Nanobody substitutions against a barstar domain-containing protein

This site on a barstar (barnase inhibitor) domain-containing protein posed a mixed chemical problem. A binder had to cover a nonpolar helix face, pair with the backbone of an adjacent strand, and accommodate the polar and charged side chains around them. All structures and binding effects described here were predicted by computation, and none was measured.

Target sequence: MNNQTIYIAKGQEKQIIKKYNLKNYYIAKLDGSNIHTFSDYMNAIIIAFQFPKNMFINTNSIDAYNDWMRDLTWIDQYDGYILIIENFEQMMSSYPKEKGIIMDEFRETICPFWKDEVLHTVVDGKAKGFFVLLVD

Starting nanobody (VHH): EVQLVESGGGLVQAGGSLRLSCAASGFAVSLALMDWYRQAPGKQRVVVASISRGGSTMYSNSVKGRFTISRDNAKNTVYLQMNSLKPEDTAVYYCAAAYRDEDGITSLYWGQGTQVTVSS

Here is the predicted structure of the unmutated complex.
Amino acid sequence: MNNQTIYIAKGQEKQIIKKYNLKNYYIAKLDGSNIHTFSDYMNAIIIAFQFPKNMFINTNSIDAYNDWMRDLTWIDQYDGYILIIENFEQMMSSYPKEKGIIMDEFRETICPFWKDEVLHTVVDGKAKGFFVLLVD
Amino acid sequence: EVQLVESGGGLVQAGGSLRLSCAASGFAVSLALMDWYRQAPGKQRVVVASISRGGSTMYSNSVKGRFTISRDNAKNTVYLQMNSLKPEDTAVYYCAAAYRDEDGITSLYWGQGTQVTVSS
């Protein structure tokens, strides 16, 4: 499966979760109904992806977010990553531009990095799966 | 059902102390990364203190030396002891948990928050 962002029909994520848990994937789930702003999203990701708290960047910077999501060395024992966003339509529904930027960064920066770019830019870098599953 | 309920907030004078509690149900606090966050009026919600599954703690620079996070596994509760309180500590304080369930999914949980107001 290529690194990508995919709409999944509700209920179909169970088979994907089971398959990729057996493949040693880190799987995190967010509830989009509780994510209203960019700051809400940042806190959700920091907690769900277990960012080291000594990396407190009190910023709404998309660039810092992209750096963190291309690092993940604190959870590097996994062979890949899956982010599940439930209630995706509700997530940041009042801020569609910022929501679009987040999704564009997965498509254009984060997923391609883990697919291939990491092999060229990180010493001893290894390609990993990275999937974003959007569930409504 | 996972639930986090904060308590212990209130009005306190500068230099005073408060102890916040976060009672958890639906999982054991010893199996989760437990955080305290706060949100001051007009500001983004930021982490204040963290305690790992192994008991290691971390603090933001603004509270280090004044605040202490701890947990009581028998009561399934996490605490935030806040000493030498300052007006800038005024905020809603939230408990948060990252818990990996038996299906291998890590999920995020928040409490509803408790207000702390520090008067000068």

Numbering is sequential along each chain and follows no antibody scheme. In the starting model, binder Tyr37, Ala98, Leu108 and Trp110 gathered around Ile47 on the target helix. In CDR3, Thr106 made backbone hydrogen bonds with target Ile27 and Lys29, while Asp35 in CDR1 formed a salt bridge with target Lys53.

The first variant, L108I, changed a CDR3 leucine that rested on target Ala44 and Ile47. Carrying it, the binder was predicted to interact more strongly than the starting design. Ile108 kept both contacts and added target Ala48, and binder Thr106 now met target Tyr26. Branching closer to the backbone may have fitted the helix better in this version of the loop. The variant became the running best.

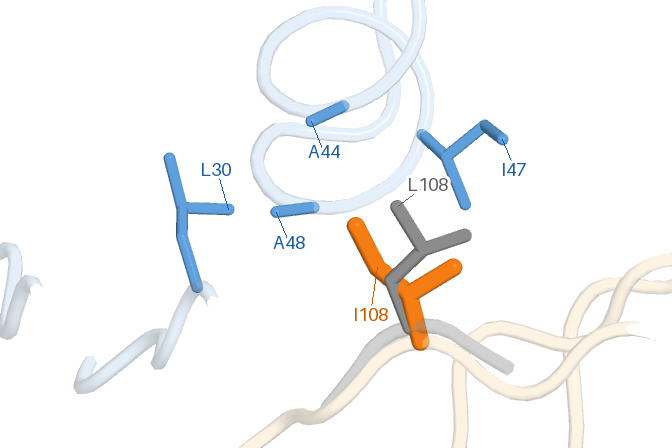
L108I beside target Leu30, Ala44, Ile47 and Ala48, with the old side chain gray, the new one orange and target residues blue. The close-ups each come from a single predicted structure, whose polar contacts are dashed; the text goes by what most predictions agree on, which may be fewer bonds.

R100I replaced a CDR3 arginine that hydrogen-bonded to target Asn21 and Tyr78. With it in place, the modelled binder fell far short of the running best. Ile100 only grazed target Gln50, and new contacts elsewhere, including hydrogen bonds from binder Gln44 to target Asn60 and from binder Thr106 to target Tyr26, did not compensate. Isoleucine probably lacked the reach and polar tip this position needed, and Arg100 stayed.

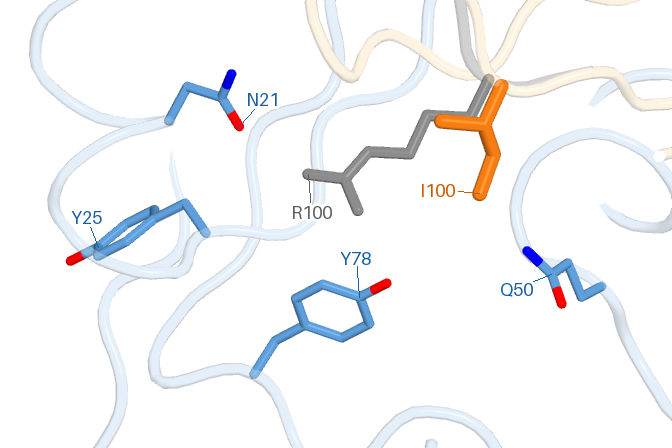
R100I with target Asn21, Tyr25, Gln50 and Tyr78.

D103G altered a CDR3 aspartate joined to target Asn21 by a backbone hydrogen bond. The prediction: a far worse binder. No reliable bound arrangement emerged. Glycine can still make backbone hydrogen bonds, so the cost may have come from a more flexible loop or from the lost carboxylate. Asp103 was retained.

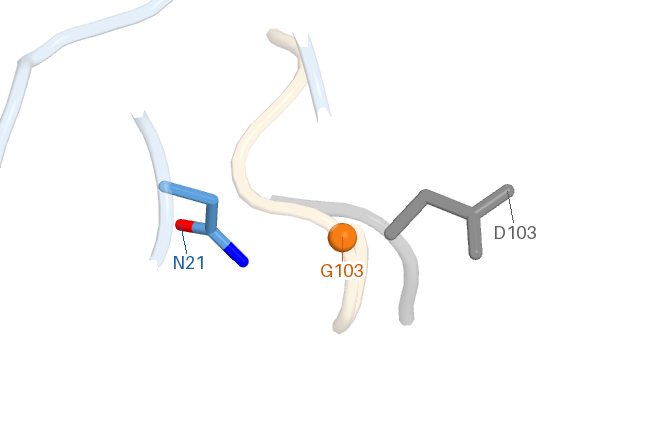
D103G overlaid on the earlier design's pose, near target Asn21.

I105T+T106L+S107Q+I108Q rewrote a stretch of CDR3. Ile105 had touched target Ile17, Ile27 and Lys29, and Thr106 had paired with the target strand and met its Tyr26. Ser107 had brushed target Lys29, and Ile108 had covered the helix. For predicted binding, the set was highly detrimental, and it was dropped. The variant could not be placed with confidence. Putting polar groups in place of two interface isoleucines was a plausible cause, although no single substitution could be blamed.

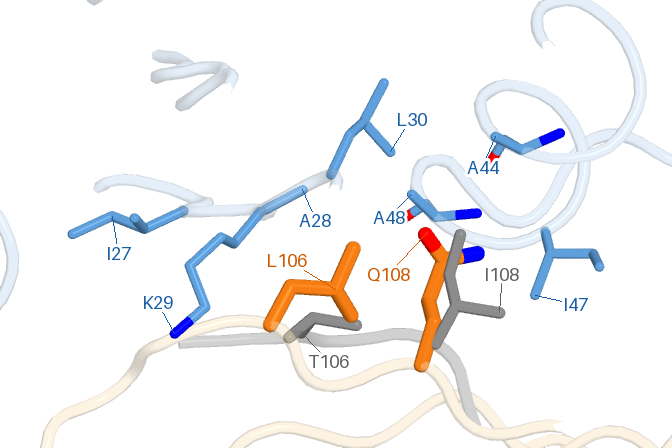
I108Q and T106L overlaid on the earlier pose, with target Ile27 through Leu30, Ala44, Ile47 and Ala48.

A97E changed an alanine at the base of CDR3 that lay in glancing contact with target Ile47. Its computed effect was strongly unfavorable, and the bound geometry was left uncertain. A larger, charged side chain may have been hard to accommodate near the nonpolar patch, or may have disturbed the loop's base. Ala97 remained.

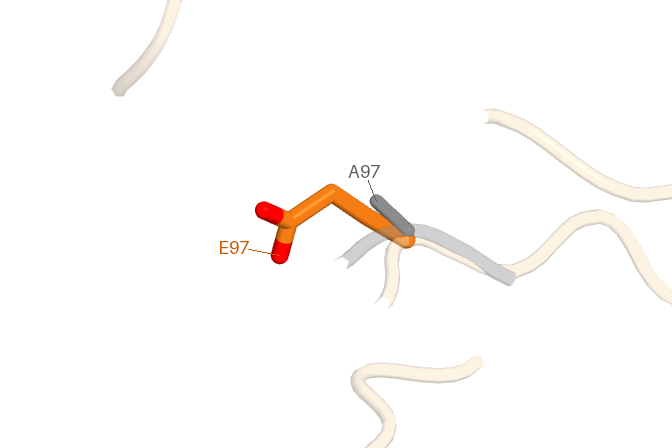
A97E, with no target residue close enough to be drawn.

L33N replaced a CDR1 leucine lying against target Gln50. Carrying this substitution, the binder formed a stronger predicted interaction than the running best. Asn33 made only faint contact with that glutamine and gained no new partner, so the contacts did not explain the improvement. A polar residue may simply have suited this polar edge. L33N was carried forward alongside L108I.

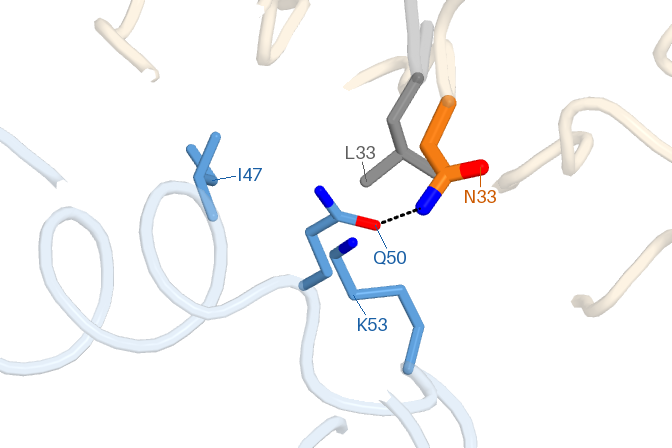
L33N with target Ile47, Gln50 and Lys53.

T57I changed a CDR2 threonine that had no consistent contact with the target. With it in place, the binder was predicted roughly to match the running best. Isoleucine found no lasting partner either, which probably explained the indifference. Thr57 was kept.

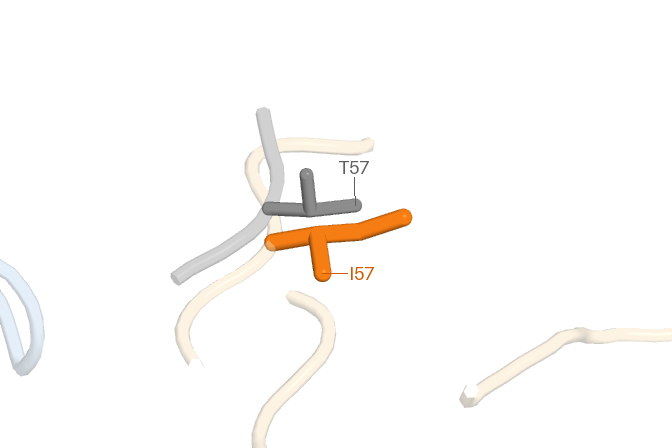
T57I, with no target residue near enough to appear.

S107Q was next tried alone, at the CDR3 serine that brushed target Lys29. The computed result: essentially no change in binding. Glutamine lay more fully against that lysine, and binder Thr106 picked up target Ala28, but the added contact brought no evident benefit. This suggested that S107Q alone had not caused the earlier loss at positions 105 to 108. It was not adopted.

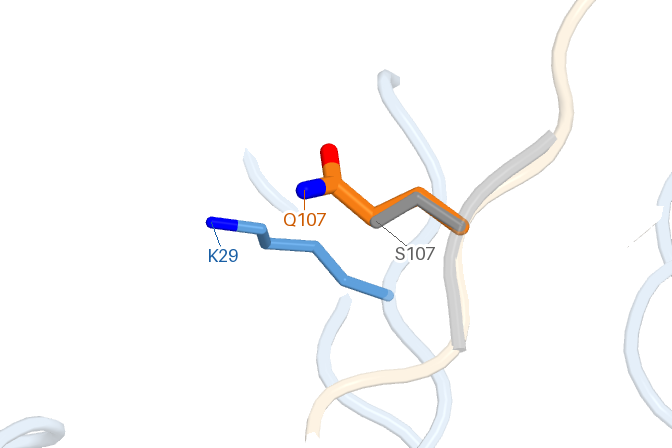
S107Q beside target Lys29.

M58L+R100V+T106Y+S107E spanned CDR2 and CDR3. Met58 had rested on target Lys53 and Asn54, and Arg100 had hydrogen-bonded to target Asn21. Thr106 and Ser107 had lain along the target strand, by its Tyr26 and Lys29 respectively. As far as modelled binding went, the combination was severely detrimental and was discarded. No dependable complex was obtained. Losing the arginine echoed R100I, but the other substitutions could also have contributed.

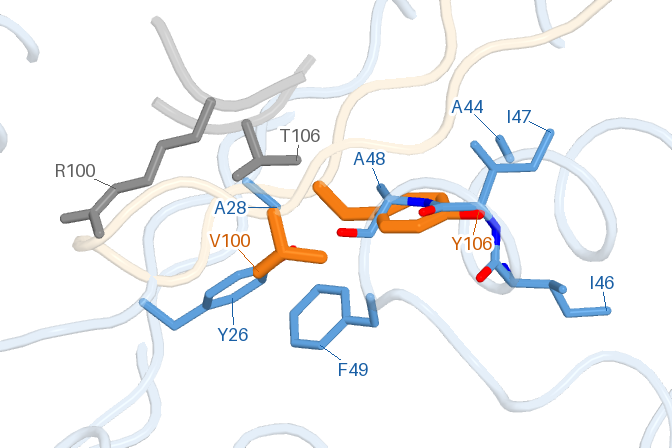
T106Y and R100V overlaid on the earlier pose, with target residues including Tyr26, Ala28, Ile47 and Ala48.

M34T+G104L+I105T+I108L combined one CDR1 and three CDR3 substitutions. Met34 had no regular target partner, and Gly104 had skimmed target Asn21 and Ile27. Ile105 had sat on target Ile17, Ile27 and Lys29, and Ile108 on the helix. The predicted effect was very unfavorable, with no trustworthy placement of the binder. Leucine might have strained a turn that relied on glycine, or threonine might have weakened the nonpolar packing, but these possibilities were not separated. The running best stood.

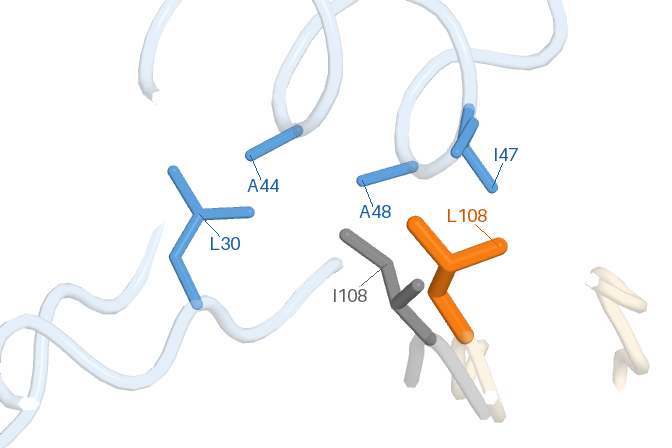
I108L overlaid on the earlier pose, with target Leu30, Ala44, Ile47 and Ala48.

R53T+A98L+I105V+T106W changed a CDR2 arginine without a stable target contact, along with three CDR3 residues. Ala98 had touched target Ile47, Ile105 had touched target Ile17, Ile27 and Lys29, and Thr106 had paired with the strand beside target Tyr26. Carrying all four, the binder was expected to hold the target more strongly than the running best.

Leu98 reached target Gln50 as well as Ile47, and Val105 exchanged target Lys29 for Ala28. Trp106 covered target Tyr26 and Ala28 while preserving the backbone pairing. Thr53 remained unengaged, and binder Ser50 eased away from target Lys53. Fuller nonpolar coverage from positions 98 and 106 was a reasonable explanation, though the gain belonged to the set. This variant became the running best.

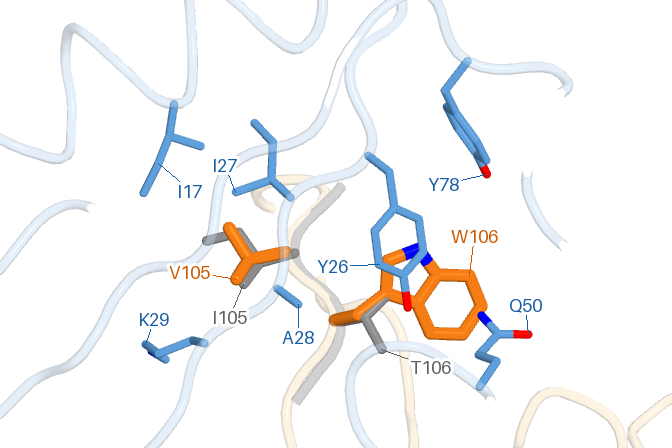
T106W and I105V with target Ile17, Tyr26 through Lys29, Gln50 and Tyr78.

W106F exchanged the CDR3 tryptophan over target Tyr26 and Ala28 for a smaller aromatic residue. With it in place, the binder appeared in the prediction to be about level with the running best. Phenylalanine kept the same packing partners and backbone hydrogen bonds, suggesting that a single ring sufficed. Trp106 stayed.

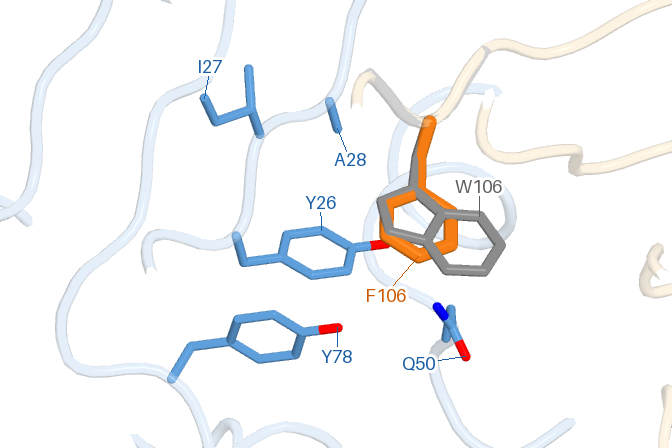
W106F with target Tyr26, Ile27, Ala28, Gln50 and Tyr78.

I108L restored the starting residue where isoleucine touched target Ala44, Ile47 and Ala48. The prediction: no appreciable change. Leu108 traded target Ala48 for Leu30, while binder Leu98 took up the Ala48 contact. Binder Arg100 lost its hydrogen bond to target Asn21, and binder Val105 lost target Ala28. Coverage by Leu98 may explain why isoleucine's earlier advantage, seen with alanine at position 98, had disappeared. Ile108 was retained.

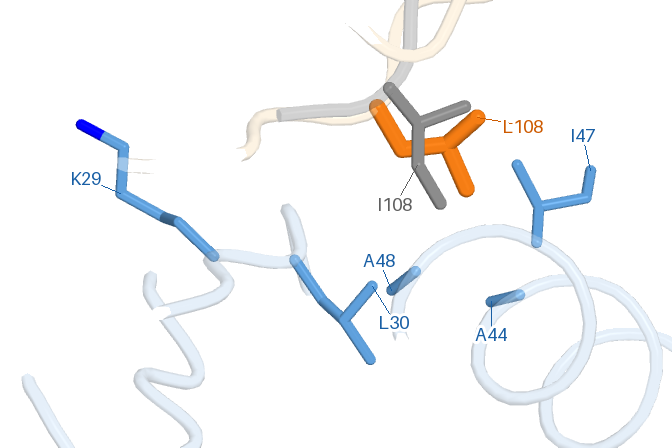
I108L with target Lys29, Leu30, Ala44, Ile47 and Ala48.

D35G+S50W+W106F+S107W involved all three CDRs. Asp35 had formed the salt bridge with target Lys53, which binder Ser50 touched lightly. Trp106 had covered target Tyr26 and Ala28, and Ser107 had grazed target Lys29. For computed binding, the set was heavily detrimental, and it was not kept. The binder's position could not be established. Since W106F alone had been neutral, suspicion fell on the removed salt bridge or on crowding by the two new tryptophans.

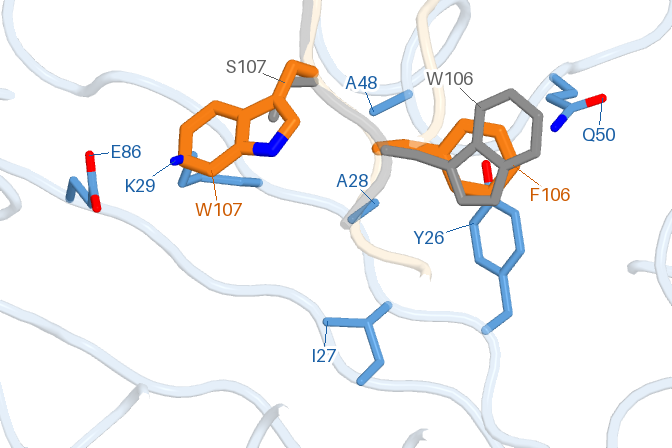
W106F and S107W overlaid on the earlier pose, with target Tyr26 through Lys29, Ala48, Gln50 and Glu86.

S50G+L98V+V105L+S107L altered CDR2 and CDR3. The two serines had made marginal contact with target Lys53 and Lys29 respectively. Leu98 had lain on target Ile47 and Gln50, and Val105 on target Ile17, Ile27 and Ala28. The modelled effect was sharply unfavorable, and no convincing bound structure was available to explain it. Reshaping several CDR3 side chains at once may have spoiled the fit, although the new glycine could also have mattered. None was carried forward.

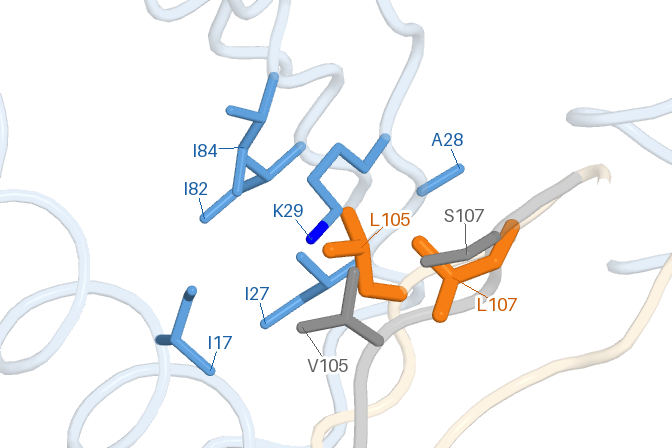
V105L and S107L overlaid on the earlier pose, with target Ile17, Ile27 through Lys29, Ile82 and Ile84.

The best design overall carried L33N+R53T+A98L+I105V+T106W+L108I. It was predicted to bind far better than the start, with a confidently modelled interface.

Final sequence: EVQLVESGGGLVQAGGSLRLSCAASGFAVSLANMDWYRQAPGKQRVVVASISTGGSTMYSNSVKGRFTISRDNAKNTVYLQMNSLKPEDTAVYYCAALYRDEDGVWSIYWGQGTQVTVSS

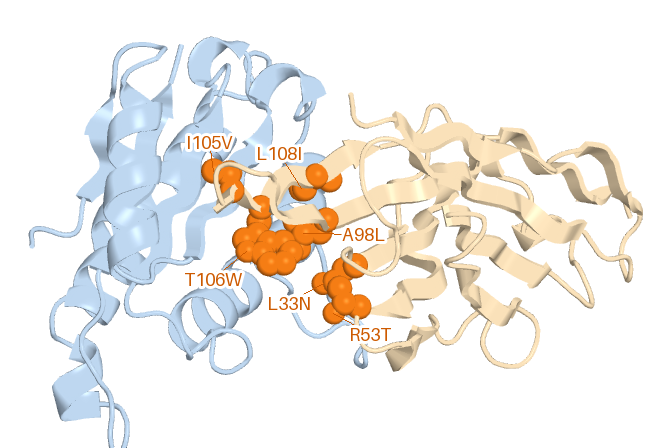
The final complex, with the target pale blue, the binder pale orange and side chains that differ from the start as orange spheres.

The predictions favored a binder that surrounded target Ile47 with nonpolar side chains: framework Tyr37 and Trp110, leucine at 98, and isoleucine at 108, where leucine served about equally in the final background. Along the target strand they favored an aliphatic residue at binder position 105 and tryptophan or phenylalanine at 106, with backbone pairing to target Ile27 and Lys29 intact. The benefit of binder Leu98, Val105 and Trp106 was seen only together and with Thr53.

Around this core, the favored design kept binder Arg100 and Asp103 near target Asn21, Asp35 and Met58 against target Lys53, and a polar Asn33 near target Gln50. Framework Gln44 and Arg45, which were never varied, engaged target Ser39, Asn60 and Asn43. Isoleucine at binder position 57 and glutamine at 107 offered no predicted gain. The predictions argued most directly against glutamate at 97, isoleucine in place of Arg100 and glycine at 103. On the weaker evidence of combined substitutions, they also discouraged polar residues at 105 or 108 and removal of the Asp35 salt bridge.